Nanobody variants against an Enterobacterales cupin domain: side-chain edits at a strand-and-loop site

The site considered here, on a cupin domain from Enterobacterales, poses a mixed chemical problem. Positive and negative side chains sit within a few residues of each other, next to a small greasy patch, and an exposed strand offers its backbone for hydrogen bonding. A binder has to answer each charge with the right partner, cover the nonpolar surface and keep its own loops in register with the strand. The structures and the binding outcomes below are all computed from modelled interfaces; none is measured.

Target sequence: MLSSAPADSRRDIYTVVAQPGRDRISEPHMHGVSEHIIIMSGRALVGPLDNPVELQVGDYIHYPGDEPHIMRALEPNTMAVMVIDKQN

Starting nanobody sequence: QVQLVESGGGLVQTGDSLRLSCAASGRTFSIKVMGWFRQAPGKERELVAAIMWSSGWAYYADFAKGRFTISRDNAKNMLYLRMSSLKPEDTAVYYCAASLYSYIDTSGEDWNYWGQGTQVTVSS

Here is the predicted structure of the unmutated complex.
Amino acid sequence: MLSSAPADSRRDIYTVVAQPGRDRISEPHMHGVSEHIIIMSGRALVGPLDNPVELQVGDYIHYPGDEPHIMRALEPNTMAVMVIDKQN
Amino acid sequence: QVQLVESGGGLVQTGDSLRLSCAASGRTFSIKVMGWFRQAPGKERELVAAIMWSSGWAYYADFAKGRFTISRDNAKNMLYLRMSSLKPEDTAVYYCAASLYSYIDTSGEDWNYWGQGTQVTVSS
Repeated sequence: MLSSAPADSRRDIYTVVAQPGRDRISEPHMHGVSEHIIIMSGRALVGPLDNPVELQVGDYIHYPGDEPHIMRALEPNTMAVMVIDKQN
Repeated sequence: QVQLVESGGGLVQTGDSLRLSCAASGRTFSIKVMGWFRQAPGKERELVAAIMWSSGWAYYADFAKGRFTISRDNAKNMLYLRMSSLKPEDTAVYYCAASLYSYIDTSGEDWNYWGQGTQVTVSS
């Protein structure tokens, strides 16, 4: 975790390193939670489990997270910054 | 720090049902995900199903959908896999696994704790 928000609001910032063949499946977020992904290196499929989109370096996706979602690296050592923003 | 012990494997016939159990002990409060993997001879270990420990949200591999049900009992620290309509290709060692991460890794490499496995053999 790179940064954390004050207690009465929630914004957590992570670095994520992902490898091909190692999909990450996440449950739907709670109401009021959103997830932001920025690709720092490599390529990945990111987004809703049923319809993810391909992102390259510098690409950004934001989704409110009311469906299960996936991150699938398309290149070795794909790195992303993930921001989880929880509204009070 | 977490120990996982599977039980319930055995020899069954095609079409039978079987329920696997996994008892978790030790520092179980940190577990975020539990799941079942299987490995058949000559094949790579593969995810069967996983469950988010707190919420109960479950994910299934395609081959398991409609035939297998994962469940848990938080109070007893028990994980279950009910397998129905079993086929010879379901023959494998089944492993209970637990993860401290809040996501399901389909490869198994990000899972922190593993049981010893239980053999399931489905005869034709």

Residues are numbered sequentially along each chain, so the nanobody numbers follow no antibody scheme. On the target, Arg24, Ile25 and Ser26 lie in a strand, while Gly21, Arg22, Asp23, Glu27, Pro28, Leu49 and Pro68 lie in loops. In the starting model, the nanobody's CDR2 loop covers one side: Met52 rests on Glu27, Ser55 hydrogen-bonds to Glu27, Trp57 covers Ile25, Glu27, Pro28 and Pro68, and Tyr59 covers Ile25 and Leu49. CDR3 takes the other side. Tyr103 lies against Arg24, Ile104 pairs backbone to backbone with Ile25, Thr106 engages Asp23, and Glu109 and Asp110 both form salt bridges with Arg22. This design is the first incumbent.

The edit Thr106→Gln, in CDR3, is predicted to bind far worse, and the starting design remains the incumbent. Thr106 pairs with Asp23 backbone to backbone, adds a side-chain hydrogen bond to the Asp23 backbone, and touches Asp23 and Ile25. With Gln106 the model gives no reliable placement, so the new contacts cannot be read. Glutamine's longer side chain may simply not fit where compact threonine does.

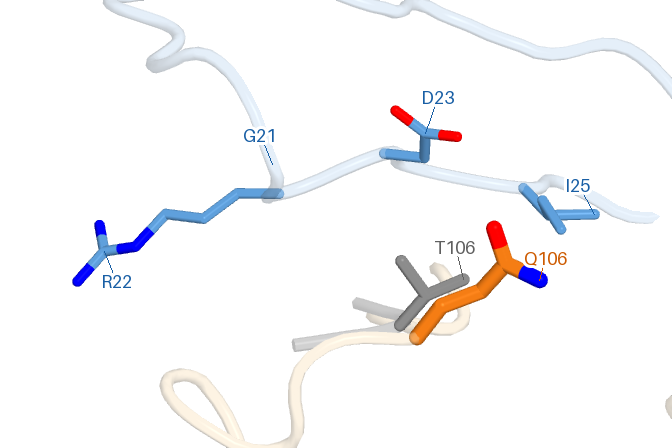
Thr106→Gln, with the old side chain in gray, the new one in orange, and target residues Gly21, Arg22, Asp23 and Ile25 in blue. Here and below, any dashes link polar atoms that lie close in one sampled model; the discussion ignores those that don't recur across predictions.

The next variant combines Tyr59→Glu + Ser107→Asn + Asp110→Glu, one edit in CDR2 and two in CDR3. It comes out far behind in the prediction, and the incumbent is unchanged. Tyr59 had covered Ile25 and Leu49, Ser107 had leaned on Arg22, and Asp110 had bridged to Arg22. None of the replacements is placed with confidence. A charged glutamate facing nonpolar Ile25 and Leu49 is a plausible liability, but the three edits cannot be separated.

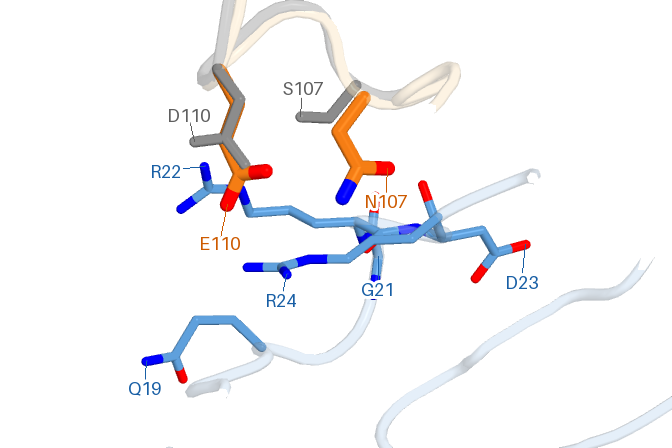
Ser107→Asn + Asp110→Glu, laid onto the earlier design's pose, near target residues Gly21, Arg22, Asp23 and Arg24.

Ser107→Pro changes a single CDR3 residue. The calculation strongly disfavors it, and the starting design stays in place. Ser107 had rested against Arg22; the position of Pro107 is not reliably modelled. Proline's rigidity may disturb a loop whose neighboring residue pairs with Asp23 through its backbone.

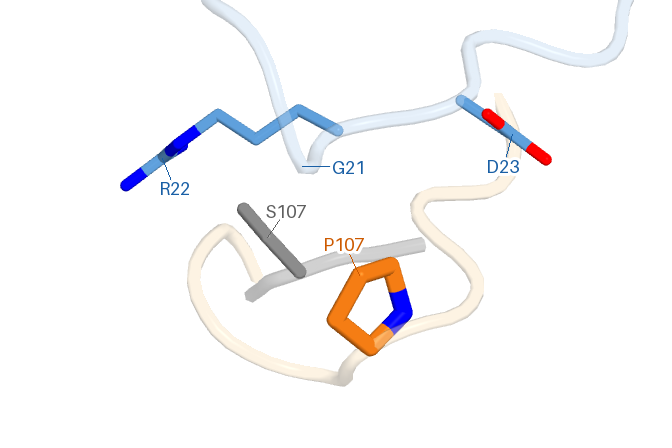
Ser107→Pro, near target residues Gly21, Arg22 and Asp23.

Thr106→Asn + Asp110→Ala alters two CDR3 positions. Predicted affinity increases, and both edits are carried forward in a new incumbent. Asn106 keeps a side-chain hydrogen bond to the Asp23 backbone and gains another to Asp23, but gives up the backbone pairing and the contact with Ile25. Ala110 loses the salt bridge and is left with only a marginal contact to Arg22, while Trp57 no longer touches Ile25. The contact list, on balance, does not explain the gain. Since Glu109 still offers Arg22 a negative partner, the second acid may be dispensable.

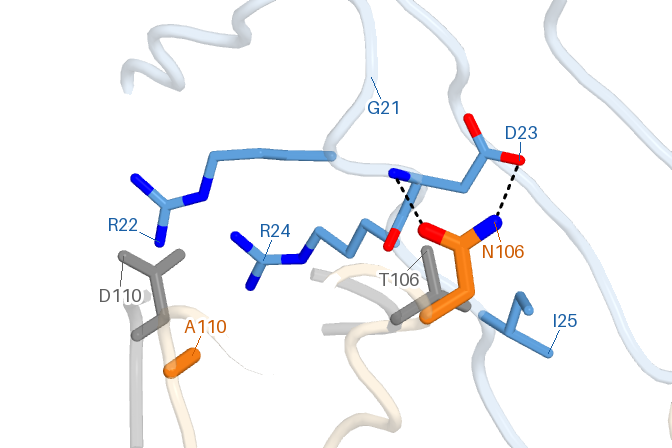
Thr106→Asn + Asp110→Ala, near target residues Gly21, Arg22, Asp23, Arg24 and Ile25.

Ile104→Ser, again in CDR3, is predicted to bind far worse than this incumbent, which is retained. Ile104 pairs with target Ile25 through its backbone, a contact that does not depend directly on the side chain. Ser104 has no trustworthy placement, so it is unclear whether the pairing survives. The loss of nonpolar bulk may matter here.

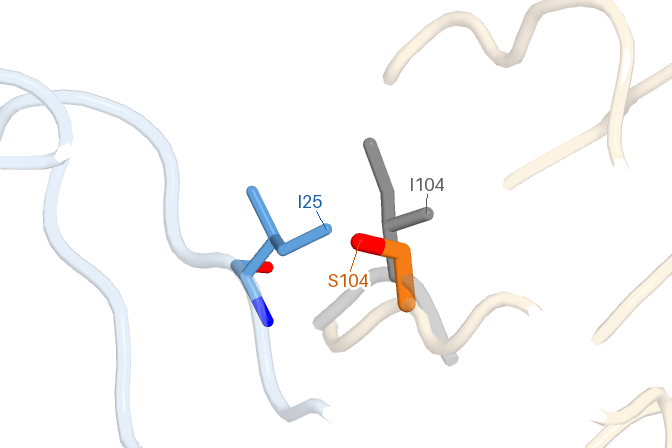
Ile104→Ser, laid onto the earlier design's pose, near target residue Ile25.

Three adjacent CDR3 residues change together in Asp105→Ser + Asn106→Thr + Ser107→Gly. The variant comes out ahead in the prediction and becomes the incumbent, with all three edits kept. The restored Thr106 regains its backbone pairing with Asp23, and its side chain hydrogen-bonds to the backbones of Gly21 and Asp23. Residue 105 has only marginal contact with Arg22 and Asp23 before and after, and Gly107 gives up serine's firmer contact with Arg22. Trp57 touches Ile25 again. Removing the negative charge of Asp105 from beside Asp23 may help, though the credit belongs to the three edits jointly.

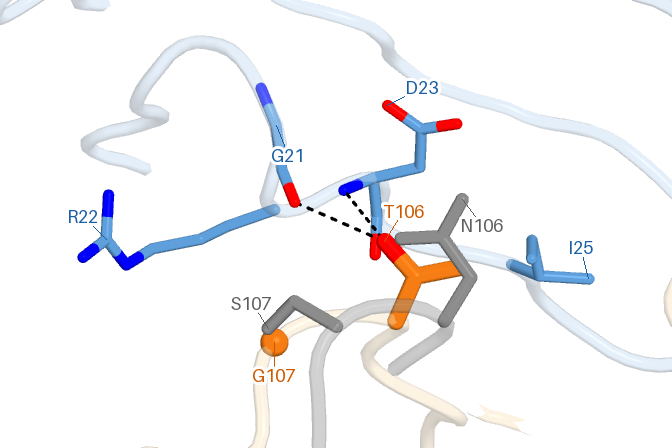
Asn106→Thr + Ser107→Gly, near target residues Gly21, Arg22, Asp23 and Ile25.

Tyr101→Leu lies in CDR3 but away from the target. It is favored by the calculation, and Leu101 joins the incumbent. Neither tyrosine nor leucine makes a steady contact with the target, so the interface offers no explanation. Any benefit presumably arises indirectly, perhaps within the nanobody itself.

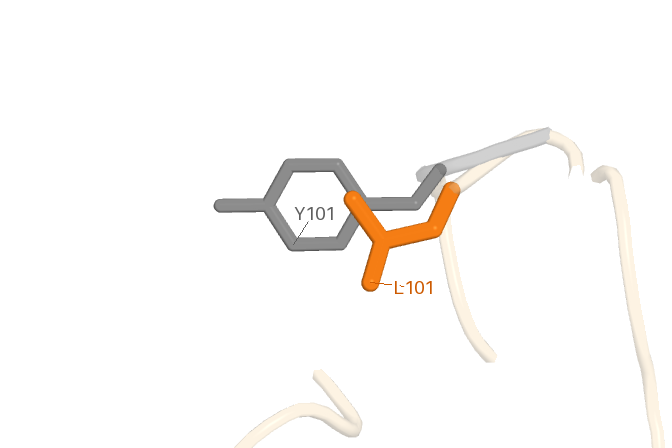
Tyr101→Leu, with no target residue close enough to be drawn.

Ser105→Asp + Gly107→Ser puts back the original residues at two CDR3 positions. Predicted affinity decreases, and the incumbent keeps Ser105 and Gly107. This happens although Asp105 forms a salt bridge with Arg22, Ser107 settles against Arg22, and Thr106 gains contact with Ile25. On the debit side, Thr106 loses its hydrogen bond to the Gly21 backbone. Repulsion between Asp105 and nearby Asp23 may also outweigh the new bridge.

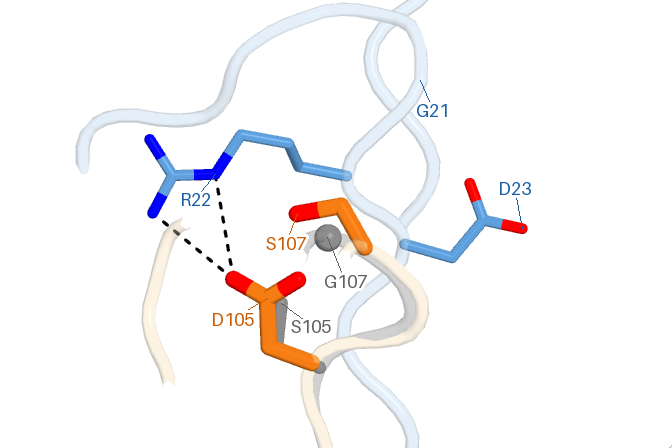
Ser105→Asp + Gly107→Ser, near target residues Gly21, Arg22 and Asp23.

Tyr59→His + Tyr103→Leu + Gly107→Asp spans CDR2 and CDR3. It is predicted to bind far worse, so nothing is carried forward. Tyr59 had covered Ile25 and Leu49, Tyr103 had lain against Arg24, and Gly107 had made only slight contact with Gly21 and Arg22. No replacement is confidently placed. Histidine is smaller and more polar than tyrosine, which may suit the greasy patch less well, but the blame cannot be divided.

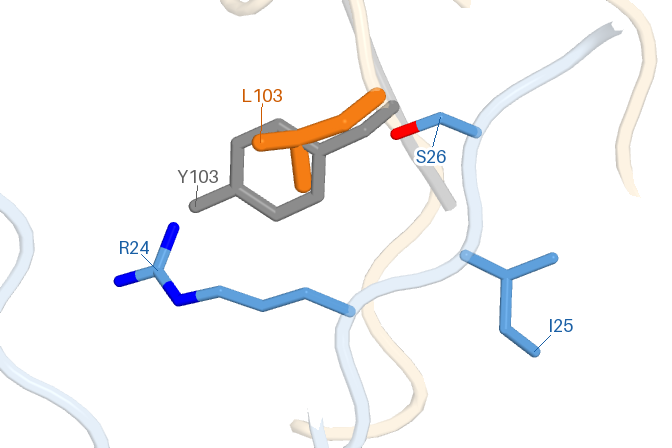
Tyr103→Leu from the triple variant, near target residues Arg24, Ile25 and Ser26.

In Trp57→Gly + Tyr103→Phe + Glu109→Ser, three contact residues change at once. The calculation disfavors the variant by a large margin, and the incumbent stands. Trp57 had spanned Ile25, Glu27, Pro28 and Pro68, while Glu109 had both bridged to and rested on Arg22. The new side chains lack a dependable pose. Glycine cannot supply tryptophan's broad surface, nor can neutral serine form a salt bridge, so either loss could contribute; the effect of Phe103 remains hidden.

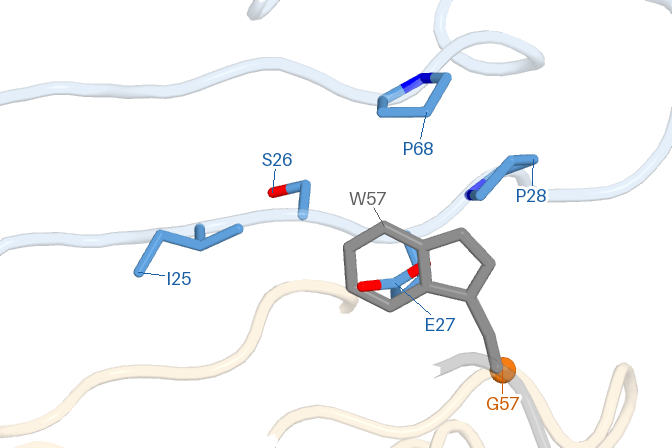
Trp57→Gly, near target residues Ile25, Ser26, Glu27, Pro28 and Pro68.

Tyr103→Leu + Gly107→Ser, both in CDR3, falls far behind in the prediction, leaving the incumbent unchanged. Leu103 keeps only faint contact with Arg24, Ile25 and Ser26, whereas Ser107 gains a firmer one with Arg22. An aromatic ring suits a positively charged arginine better than an aliphatic chain does, which may explain part of the drop.

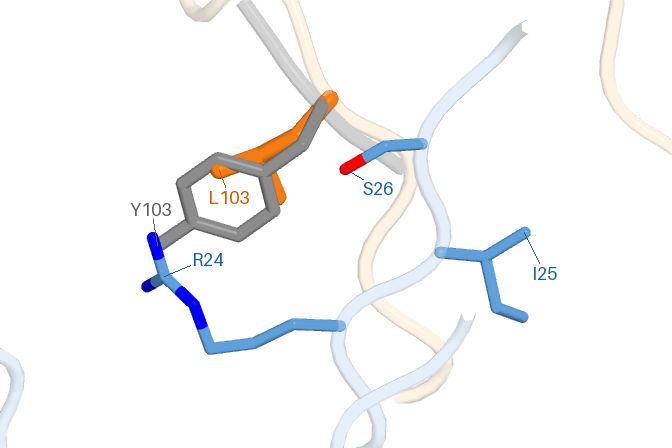
Tyr103→Leu from the double variant, near target residues Arg24, Ile25 and Ser26.

Tyr103→Leu on its own is also predicted to bind worse, though less severely than when paired with Ser107. Tyr103 stays in the incumbent. Here Leu103 still rests against Arg24, so the contact persists while its character changes. The loss of the aromatic ring remains a reasonable explanation, and the comparison suggests that Ser107 adds a cost of its own when Leu103 is present.

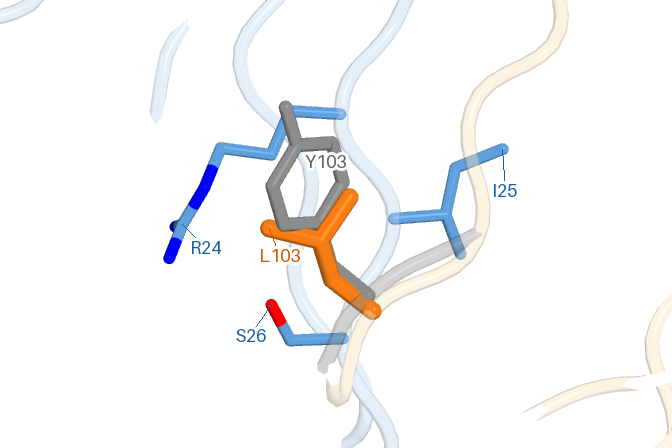
Tyr103→Leu as a single edit, near target residues Arg24, Ile25 and Ser26.

Ser30→Thr, in CDR1, leaves predicted affinity about the same, and the edit is not adopted. Neither side chain has a steady contact with the target, which fits the absence of a clear effect.

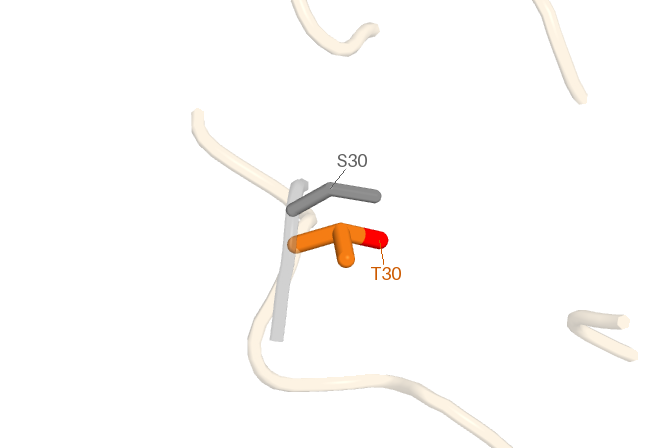
Ser30→Thr, with no target residue close enough to be drawn.

Tyr103→Asn tests a small polar side chain against Arg24. The variant comes out behind in the prediction, and the incumbent retains tyrosine. Asn103 still touches Arg24, just as Tyr103 does. Like leucine, however, it has no aromatic ring to offer the arginine.

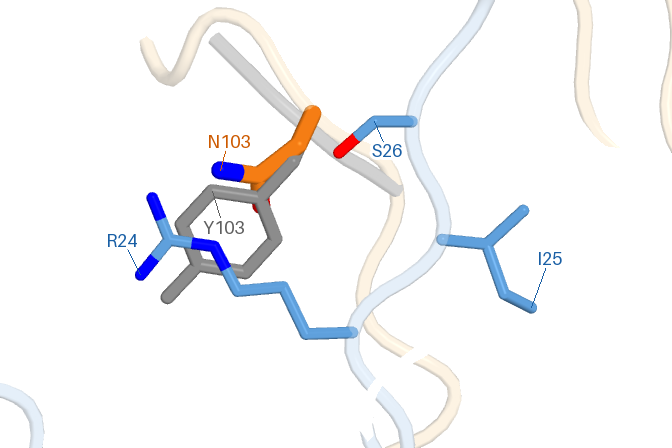
Tyr103→Asn, near target residues Arg24, Ile25 and Ser26.

Gly107→Thr + Glu109→Asp changes two CDR3 positions facing Arg22. Predicted affinity decreases sharply, and neither edit is kept. Thr107 gains contact with Arg22, while Asp109 preserves the salt bridge but loses glutamate's additional packing. Aspartate's shorter side chain may cover the arginine less well, although the part played by Thr107 is not isolated.

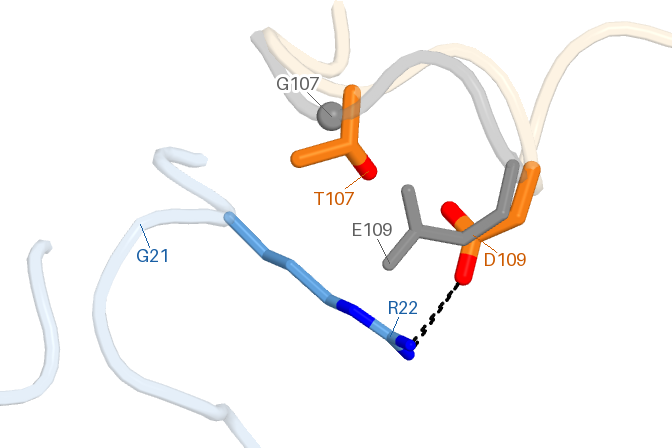
Gly107→Thr + Glu109→Asp, near target residues Gly21 and Arg22.

Ser55→Met + Ile104→Leu pairs a CDR2 edit with a CDR3 edit. It is predicted to bind far worse, and the incumbent holds. Leu104 keeps the backbone pairing with Ile25 and even adds side-chain contact there. Met55, by contrast, loses the hydrogen bond to Glu27 and only grazes Glu27 and Pro28. Replacing a hydroxyl with a nonpolar side chain beside an acid is the likelier weakness, but the pairing leaves this unproven.

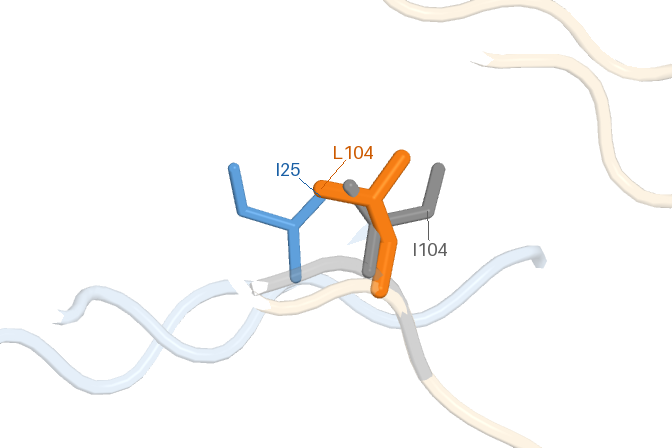
Ile104→Leu, near target residue Ile25.

Ser55→Tyr + Tyr59→Gly + Ile104→Val is strongly disfavored by the calculation, and the incumbent is again unchanged. The edits affect the hydrogen bond to Glu27, the cover over Ile25 and Leu49, and the residue that pairs with Ile25. None of the new residues is placed reliably. Glycine's lack of a side chain would uncover the nonpolar patch, a plausible contributor among three.

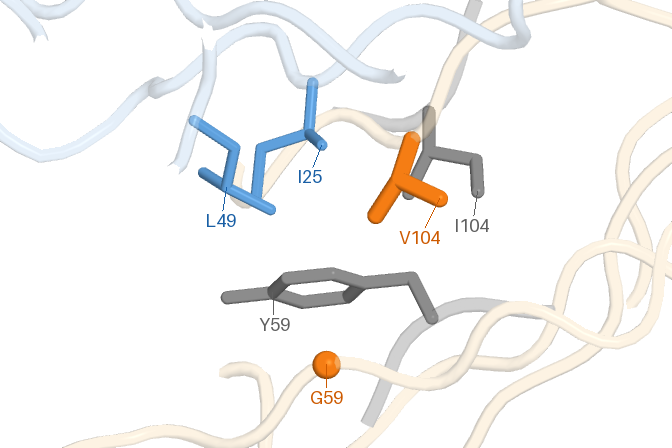
Tyr59→Gly + Ile104→Val, near target residues Ile25 and Leu49.

Tyr59→Gly + Tyr103→Leu + Gly107→Asn removes both tyrosines that touch the target and enlarges residue 107. It, too, comes out far behind in the prediction, and the incumbent is retained. The model gives no dependable contacts for the new residues. Losing two aromatic side chains, one over Ile25 and Leu49 and the other against Arg24, may account for much of the drop, while the share due to Asn107 is unknown.

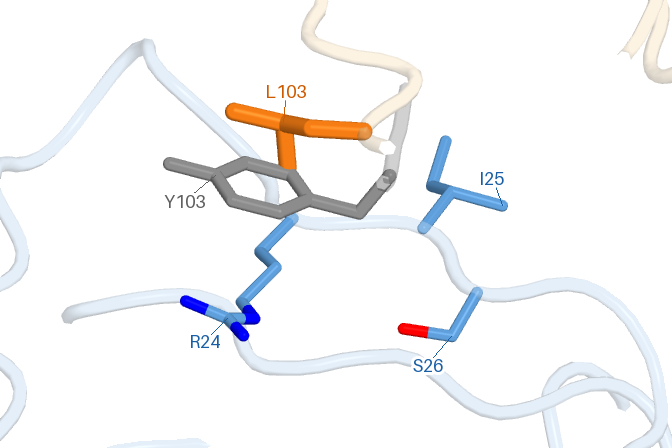
Tyr103→Leu from the triple variant, laid onto the earlier design's pose, near target residues Arg24, Ile25 and Ser26.

The best design overall is therefore the incumbent established by Tyr101→Leu. It differs from the start by Tyr101→Leu + Asp105→Ser + Ser107→Gly + Asp110→Ala, with the original Thr106 restored. It is predicted to bind far better than the starting design, and its modelled interface carries moderate confidence.

Final nanobody sequence: QVQLVESGGGLVQTGDSLRLSCAASGRTFSIKVMGWFRQAPGKERELVAAIMWSSGWAYYADFAKGRFTISRDNAKNMLYLRMSSLKPEDTAVYYCAASLLSYISTGGEAWNYWGQGTQVTVSS

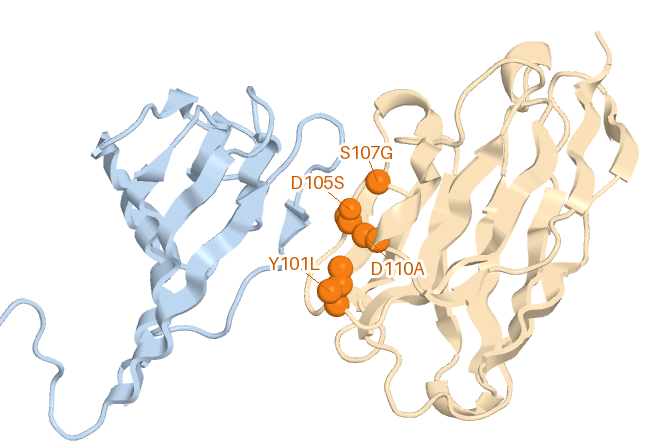
The whole final complex, with the target in pale blue, the nanobody in pale orange, and the side chains that differ from the start shown as orange spheres.

The predictions favor a binder that treats this site as several small, distinct chemical problems. Over Ile25, Leu49, Pro28 and Pro68, they favor keeping the broad aromatic side chains of Trp57 and Tyr59; every variant that replaces either falls far behind, though always alongside other edits. Against Arg24, the evidence for Tyr103 is cleaner, since leucine and asparagine each lower predicted affinity as single edits. Near Glu27, a small hydroxyl at position 55 is favored, with the caution that both alternatives were tested in combination.

At Asp23, Thr106 combines backbone pairing with side-chain hydrogen bonds. Glutamine alone is strongly disfavored there, whereas asparagine is tolerated in a variant that improves. Ile104 is best left alone: serine by itself is costly, and leucine and valine appear only in losing combinations. For Arg22, one well-placed glutamate at position 109 seems sufficient. Extra acids at 105 or 110 are not required in the best design, and contact with Arg22 does not by itself predict improvement. Glycine at 107 looks preferable, but only tentatively, because most alternatives arrived with other edits; proline, tested alone in the starting design, is strongly disfavored. Finally, Tyr101→Leu shows that a residue without steady target contact can still shift the prediction, for reasons the interface does not reveal.